# Editing a minibinder against a RinA family transcriptional regulator

Our target was a bacterial transcriptional regulator of the RinA family.

Target sequence: MRTSTFNYIKDILADFYKTEEYIRQREEELRHPYQEADLNAGIRGQGLHSVVTERMAITIAMDRRLWNLERNRDIIKNCLAEADEQTRVIIEELYMKKRPSLTLIGLAQQLFISKSQAYKLRNHFFEAVADELGM

Starting minibinder sequence: SELEKLIEELEETYEVYLDARFELNSAREEYGPDDDYAKQQEIDFEEVGNEVLELIRKVKEAANQ

Co-folded model of the target and the binder:
Amino acid sequence: MRTSTFNYIKDILADFYKTEEYIRQREEELRHPYQEADLNAGIRGQGLHSVVTERMAITIAMDRRLWNLERNRDIIKNCLAEADEQTRVIIEELYMKKRPSLTLIGLAQQLFISKSQAYKLRNHFFEAVADELGM
Amino acid sequence: SELEKLIEELEETYEVYLDARFELNSAREEYGPDDDYAKQQEIDFEEVGNEVLELIRKVKEAANQ
């Protein structure tokens, strides 16, 4: 696996819970379009077409970013759901905390598995995520 | 055979060594070389490196039997 791919997956994992909160917040805003209707009504007569066109472009750009965030979140969620318990513990403890307190080798000792097995479990998960990302 | 098993173990431990080196470099870059996490990664890297050297010695010994 390329270092850039590995680091990209690390970033997605590190941001996973923050990304879920952001997605949930943006979905809630989309369910309540009341504010958009009020905004459009107040703009009438001062370049309404220009504001609507700009609003549509912003909405389309935000939808693409939200789609990408949802795609990455779903890939991680599904890979975690399919992983065995030892793999989930490894990924959550080492890559999904803001400040990890254990190394891979230290965690292997706590899980009573070999260093090589811990490496294989971690690497298998990262390869699975990379495959789903098309990387 | 004992030699084949030692070679397999050496190959697996070398992969762990390469990862430990990568993790040490990443920890130093992210947290600095004096951070406790970076220091623990350095300890782990040195330990795996010593394991690789010991396995090389064992492979050489087994190959001479």

The structures and binding effects here are model predictions, and experiments might tell a different story.

## Along the binder's first helix

We began with F22->T, in the binder's first helix, where the phenylalanine ring lay against the target's T3 and F6. The edit was predicted to be neutral. Threonine made no lasting contact with the target, which suggests that the ring had been contributing little. The starting sequence remained our template, meaning the best design so far, on which each new edit was made.

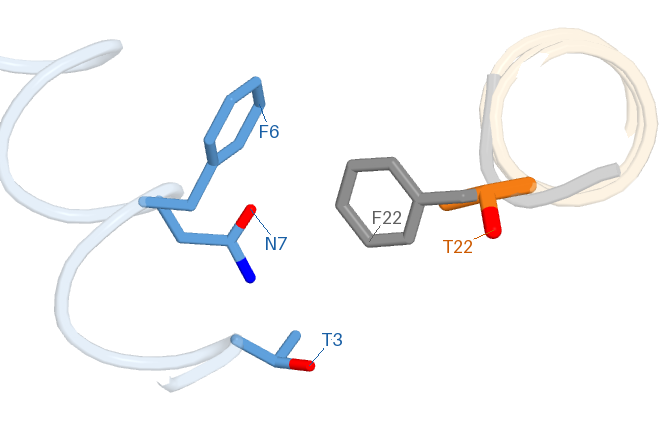
Here is F22->T beside target T3, F6 and N7, with the old side chain in gray, the new one in orange and target residues in blue. Each close-up shows one of several predicted models, with close polar atoms joined by dashes; only those that persist from model to model count as bonds in the text.

The next design, F22->N + Q41->K, replaced the same ring along with a second-helix glutamine that rested on target T103. The pair gave a predicted loss and was set aside. N22 had no stable partner, while K41 still touched T103. Elsewhere, binder E12 and V16 lost contact with target S116, and binder E23 lost its salt bridge to target R122. Those changes may explain the loss, but we cannot assign it to either edit.

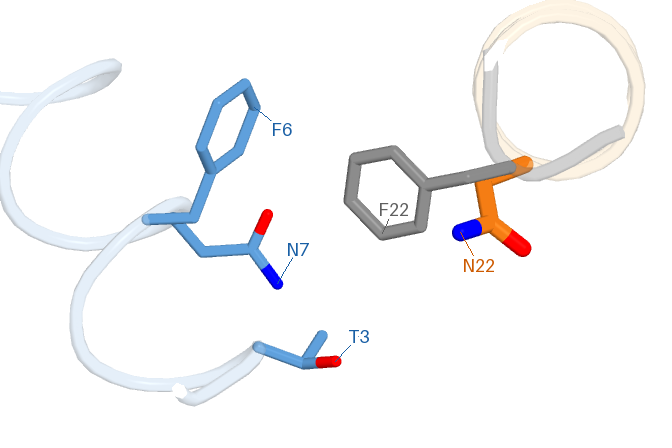
The F22->N edit is shown with target T3, F6 and N7.

Then came E15->F + D19->N, which removed two negative charges from the first helix. Both old side chains leaned on target Y119; E15 also hydrogen-bonded to it, and D19 formed a salt bridge with target R122. This design was predicted to be beneficial, and it became the template.

F15 now lay across target S116, Y119 and K120, while N19 stayed against Y119 and hydrogen-bonded to target N123. Farther along, binder E23 met Y119, and binder S26 and E30 engaged target K10, although binder Y37 let go of target S101 and L102. An aromatic ring can cover a tyrosine and the hydrocarbon stem of a lysine, and an amide pairs well with another amide. Either could have helped, since neither edit was made alone.

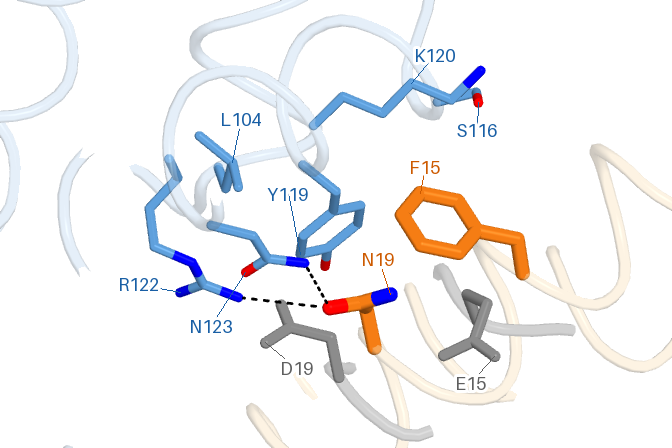
E15->F + D19->N appears among target S116, Y119, K120, R122 and N123.

On that template, S26->Q lengthened a first-helix side chain whose one contact was a hydrogen bond to target K10. The result was a predicted gain, and Q26 was carried forward. Glutamine kept the bond to K10, added one to target N7 and settled against target F6. Binder Y37 also recovered its hold on target L102. The longer side chain probably reached polar partners that serine could not, while laying its stem along the aromatic ring.

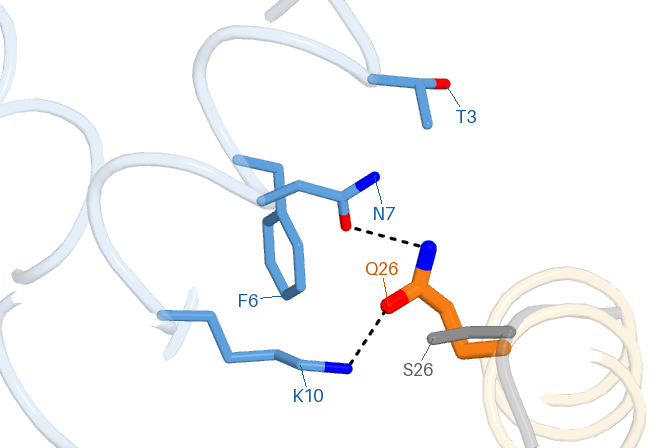
This view places S26->Q next to target T3, F6, N7 and K10.

## Opposite the target's Y119 and R122

What about a positive charge at binder position 19? N19->R replaced an asparagine that, in this template, sat against target Y119 and hydrogen-bonded to target R122 and N123. It was predicted to be strongly deleterious, so N19 stayed. The binder could no longer be placed reliably on the target, leaving us no contacts to inspect. One plausible reading is that a long, positive side chain was both crowded and repelled beside R122.

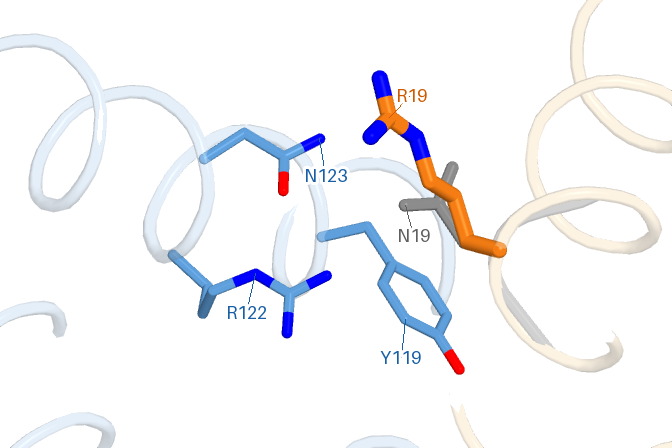
N19->R is drawn with target Y119, R122 and N123.

One helical turn along, E23->L put a hydrophobic residue in place of the glutamate that touched target Y119 and paired with target R122. This brought a large predicted loss, and the template was kept. Again, no trustworthy arrangement of the complex emerged. Leucine cannot form a salt bridge, so the likely lesson is that R122 needed an acidic partner here.

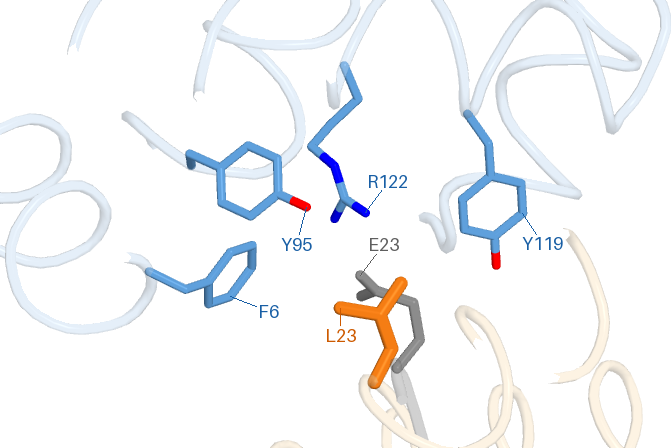
Here we see E23->L with target F6, Y95, Y119 and R122.

## Both helices along the target's I105 to N123 surface

Over on the binder's second helix, V48->L enlarged a valine that only grazed target I105 and K115. The edit was predicted to be harmful and was dropped. Leucine made the same glancing contacts, while binder D44 stopped resting against target T103. The extra bulk may have disturbed that neighbour without adding useful packing of its own.

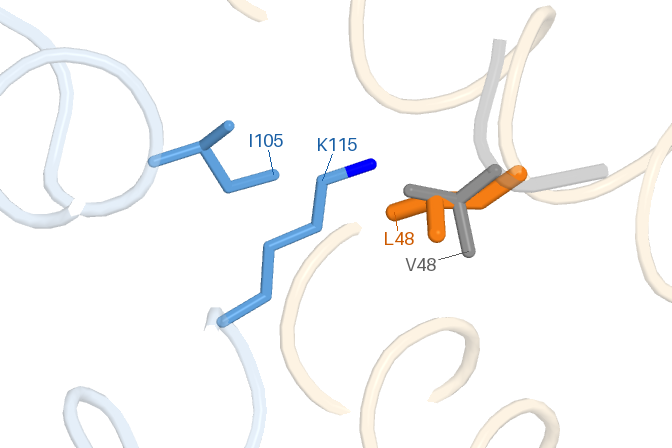
V48->L is shown alongside target I105 and K115.

Back in the first helix, E23->D kept the negative charge but shortened the side chain that lay on target Y119 and bridged to target R122. It was predicted to be helpful, and D23 joined the template. Aspartate preserved the salt bridge and now met Y119 through a hydrogen bond. With one fewer methylene, it may have held its carboxylate in a better place for both partners, with less flexibility to give up on binding.

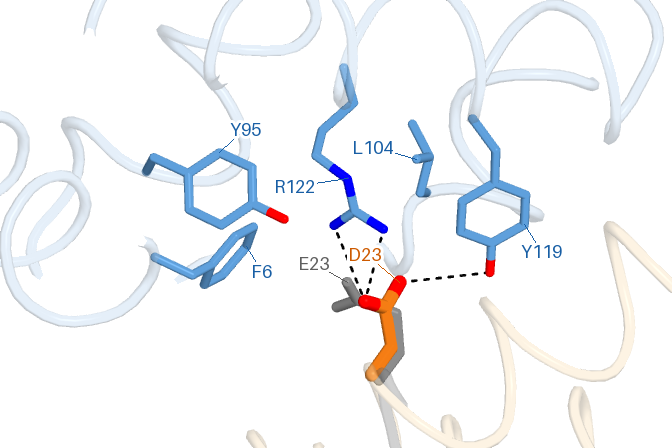
This close-up shows E23->D with target F6, Y95, L104, Y119 and R122.

V16->R introduced a long, charged residue where a compact first-helix valine nestled against target K115, S116 and Y119. The predicted loss was large, and valine stayed. The binder adopted a different placement, in which R16 had no persistent contact with the target. Arginine probably could not fit the original site, and the nearby target lysines may also have repelled it.

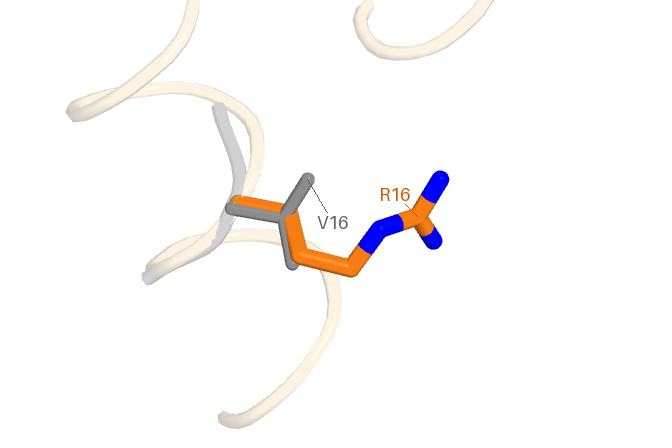
V16->R is shown with the old binder overlaid on the new placement, and no target residue near enough to draw.

With N19->V, a branched hydrocarbon replaced the amide that touched target Y119 and hydrogen-bonded to target N123. This was predicted to be deleterious, so the template did not change. Valine still touched Y119 but could not bond to N123. Binder F15 also slipped off target S116 and K120, and binder D23 lost its hydrogen bond to Y119, though binder V48 gained contact with target K115. Together with the arginine result, this suggests that position 19 suited a compact, polar side chain.

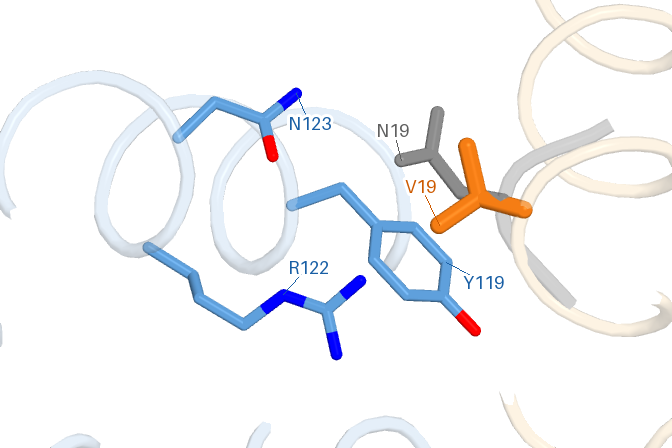
N19->V appears beside target Y119, R122 and N123.

## The second helix and the target's T103

Q41->H placed an imidazole ring where the binder's glutamine rested on target T103. The prediction was essentially unchanged, and Q41 was retained. Histidine touched T103 too, and binder Y37 picked up a contact with target S101. Apparently this modest contact with T103 did not depend on the amide.

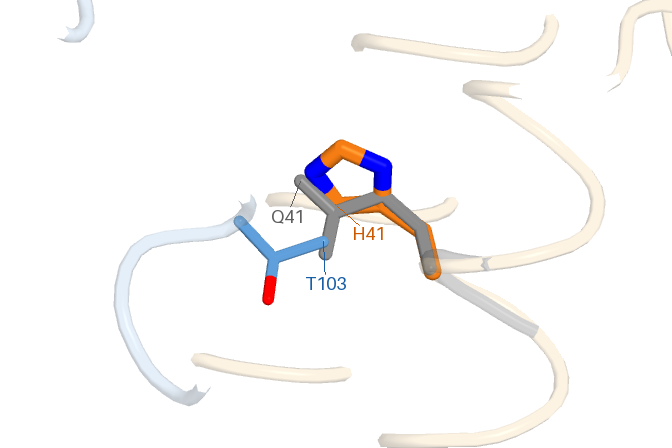
Q41->H is pictured with target T103.

Next, Q41->N + V48->A shortened two binder side chains, one lying on target T103 and the other just brushing target I105. The pair was predicted to be harmless, but offered no advantage and was not adopted. N41 still reached T103, whereas A48 had no regular partner. Two hydrogen bonds disappeared, from binder D23 to target Y119 and from binder Y37 to the backbone of target L102. Unless the edits offset each other, neither bond seems to have been essential.

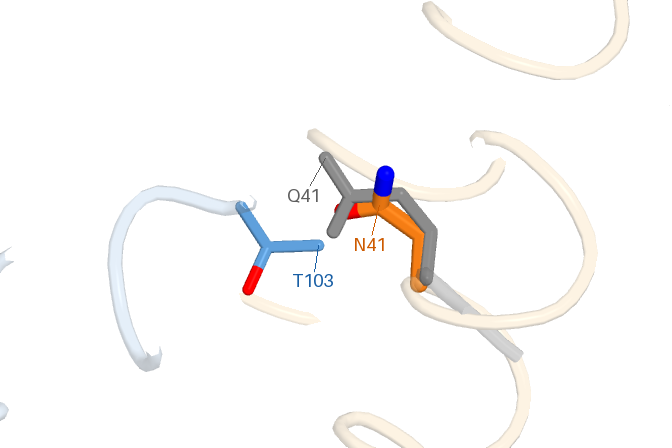
The Q41->N edit is seen next to target T103.

V48->F took that same valine, with its light touch on target I105, in the opposite direction in size. Here there was a predicted loss, and V48 stayed. The ring did pack against target I105 and K115. However, binder E51 lost its salt bridge to K115, binder D44 its packing on target T103, and binder D23 its hydrogen bond to target Y119. Notice that leucine had also disturbed D44. Bulk at position 48 seems to have cost more in neighbouring contacts than it returned.

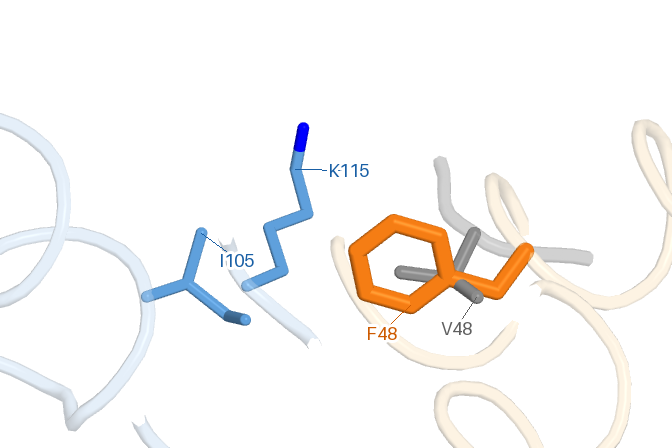
Here V48->F is drawn with target I105 and K115.

## The binder's loop and the helix leading into it

In the loop between the binder's helices, D35->Q removed the charge that formed a salt bridge with target R99. This was predicted to be neutral, and the template stood. Q35 found no consistent partner, and binder Y31 also came away from R99. The salt bridge may have been worth little, as is common where water competes for charged groups.

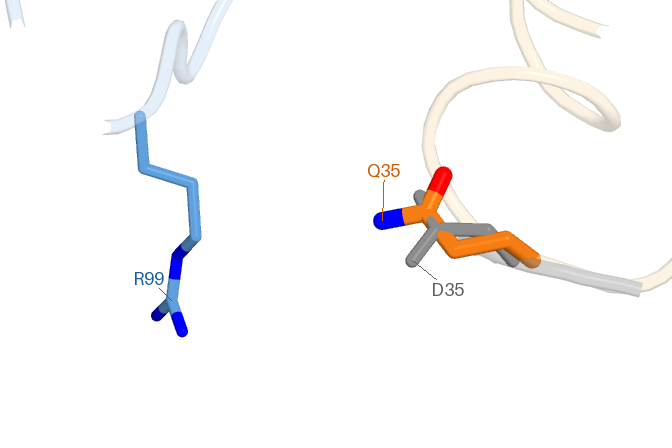
D35->Q is shown with target R99.

D35->E instead kept the charge facing target R99 and extended its reach. Neither a gain nor a loss was predicted, so D35 remained. Glutamate preserved the salt bridge, while the distant binder E12 lost its contacts with target S116. Since keeping and breaking the bridge came out alike, position 35 appeared tolerant.

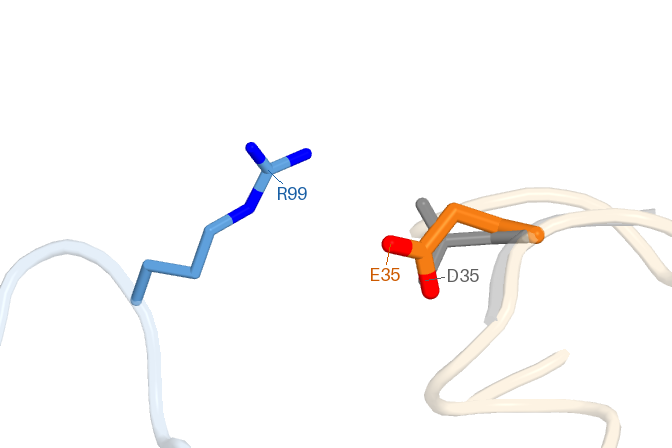
This view shows D35->E and target R99.

D23->F + Q26->L made two first-helix positions hydrophobic. D23 had bonded to target Y119 and R122, while Q26 had lain on target F6 and hydrogen-bonded to target N7 and K10. The design was predicted to be very harmful and was discarded. It yielded no dependable bound structure. Losing the acid at position 23 may have been enough, as E23->L suggested, but we cannot separate that from the effect of L26.

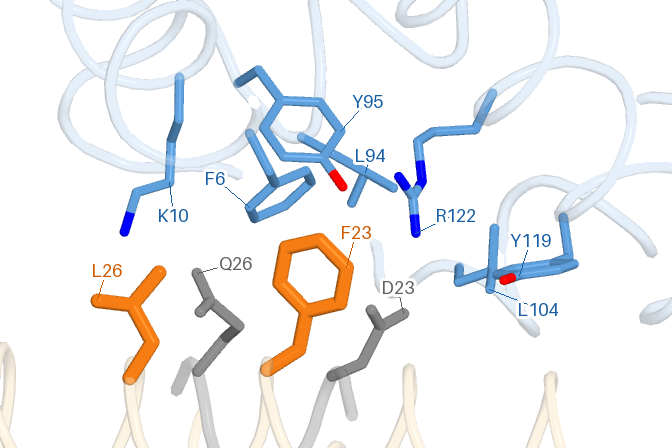
D23->F + Q26->L appears with target F6, K10, Y95, Y119 and R122.

Y31->Q replaced the tyrosine near the end of the binder's first helix, whose ring leaned on target R99. The edit was predicted to be neutral and was not carried forward. Q31 made no sustained contact, and the salt bridge from binder D35 to R99 went as well. As with D35->Q, releasing R99 seemed to cost little.

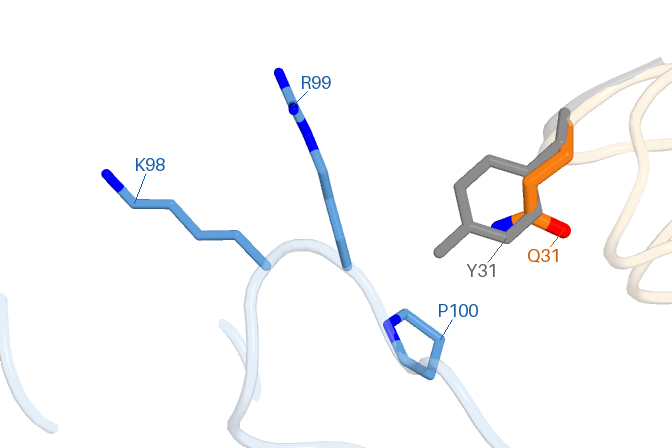
Y31->Q is drawn beside target K98, R99 and P100.

## The interface as a whole

The best design overall carried E15->F + D19->N + E23->D + S26->Q. It showed a large predicted gain over the start, and its interface was modelled with confidence.

Final minibinder sequence: SELEKLIEELEETYFVYLNARFDLNQAREEYGPDDDYAKQQEIDFEEVGNEVLELIRKVKEAANQ

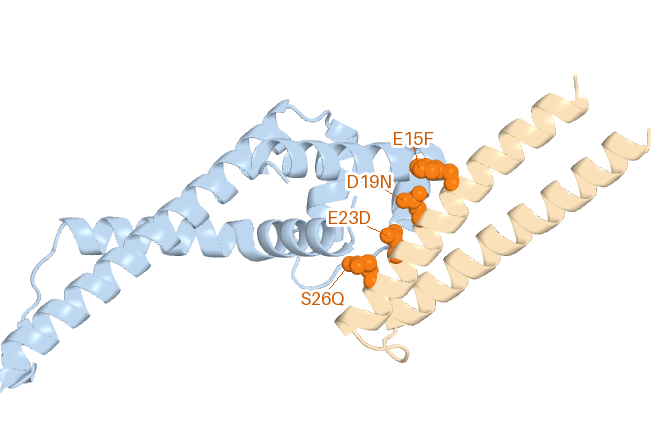
The whole final complex is shown with the target in pale blue, the binder in pale orange and the side chains that differ from the start as orange spheres.

So what did this target want from a binder? The predictions favored an interface carried by the first helix, gathered around target Y119. That meant a compact hydrophobic residue at binder position 16 and a short acid at 23 to meet target R122. It also meant an aromatic ring at 15 and a small amide at 19 facing target N123, although those two arrived together. At 26, the predictions favored a polar side chain long enough to reach target F6, N7 and K10.

On the second helix, binder Y37, Q40, Q41 and D44 gathered around target T103, and binder E51 paired with target K115. Of these, only position 41 was edited, and it tolerated histidine. The ring at binder position 22 and the contacts from positions 31 and 35 to target R99 appeared dispensable.

The predictions argued against arginine at binder position 16 or 19, a hydrophobic replacement at 19 or 23, and side chains bulkier than valine at 48. Above all, they favored matching both the chemistry and the length of each side chain to the target residues it faced.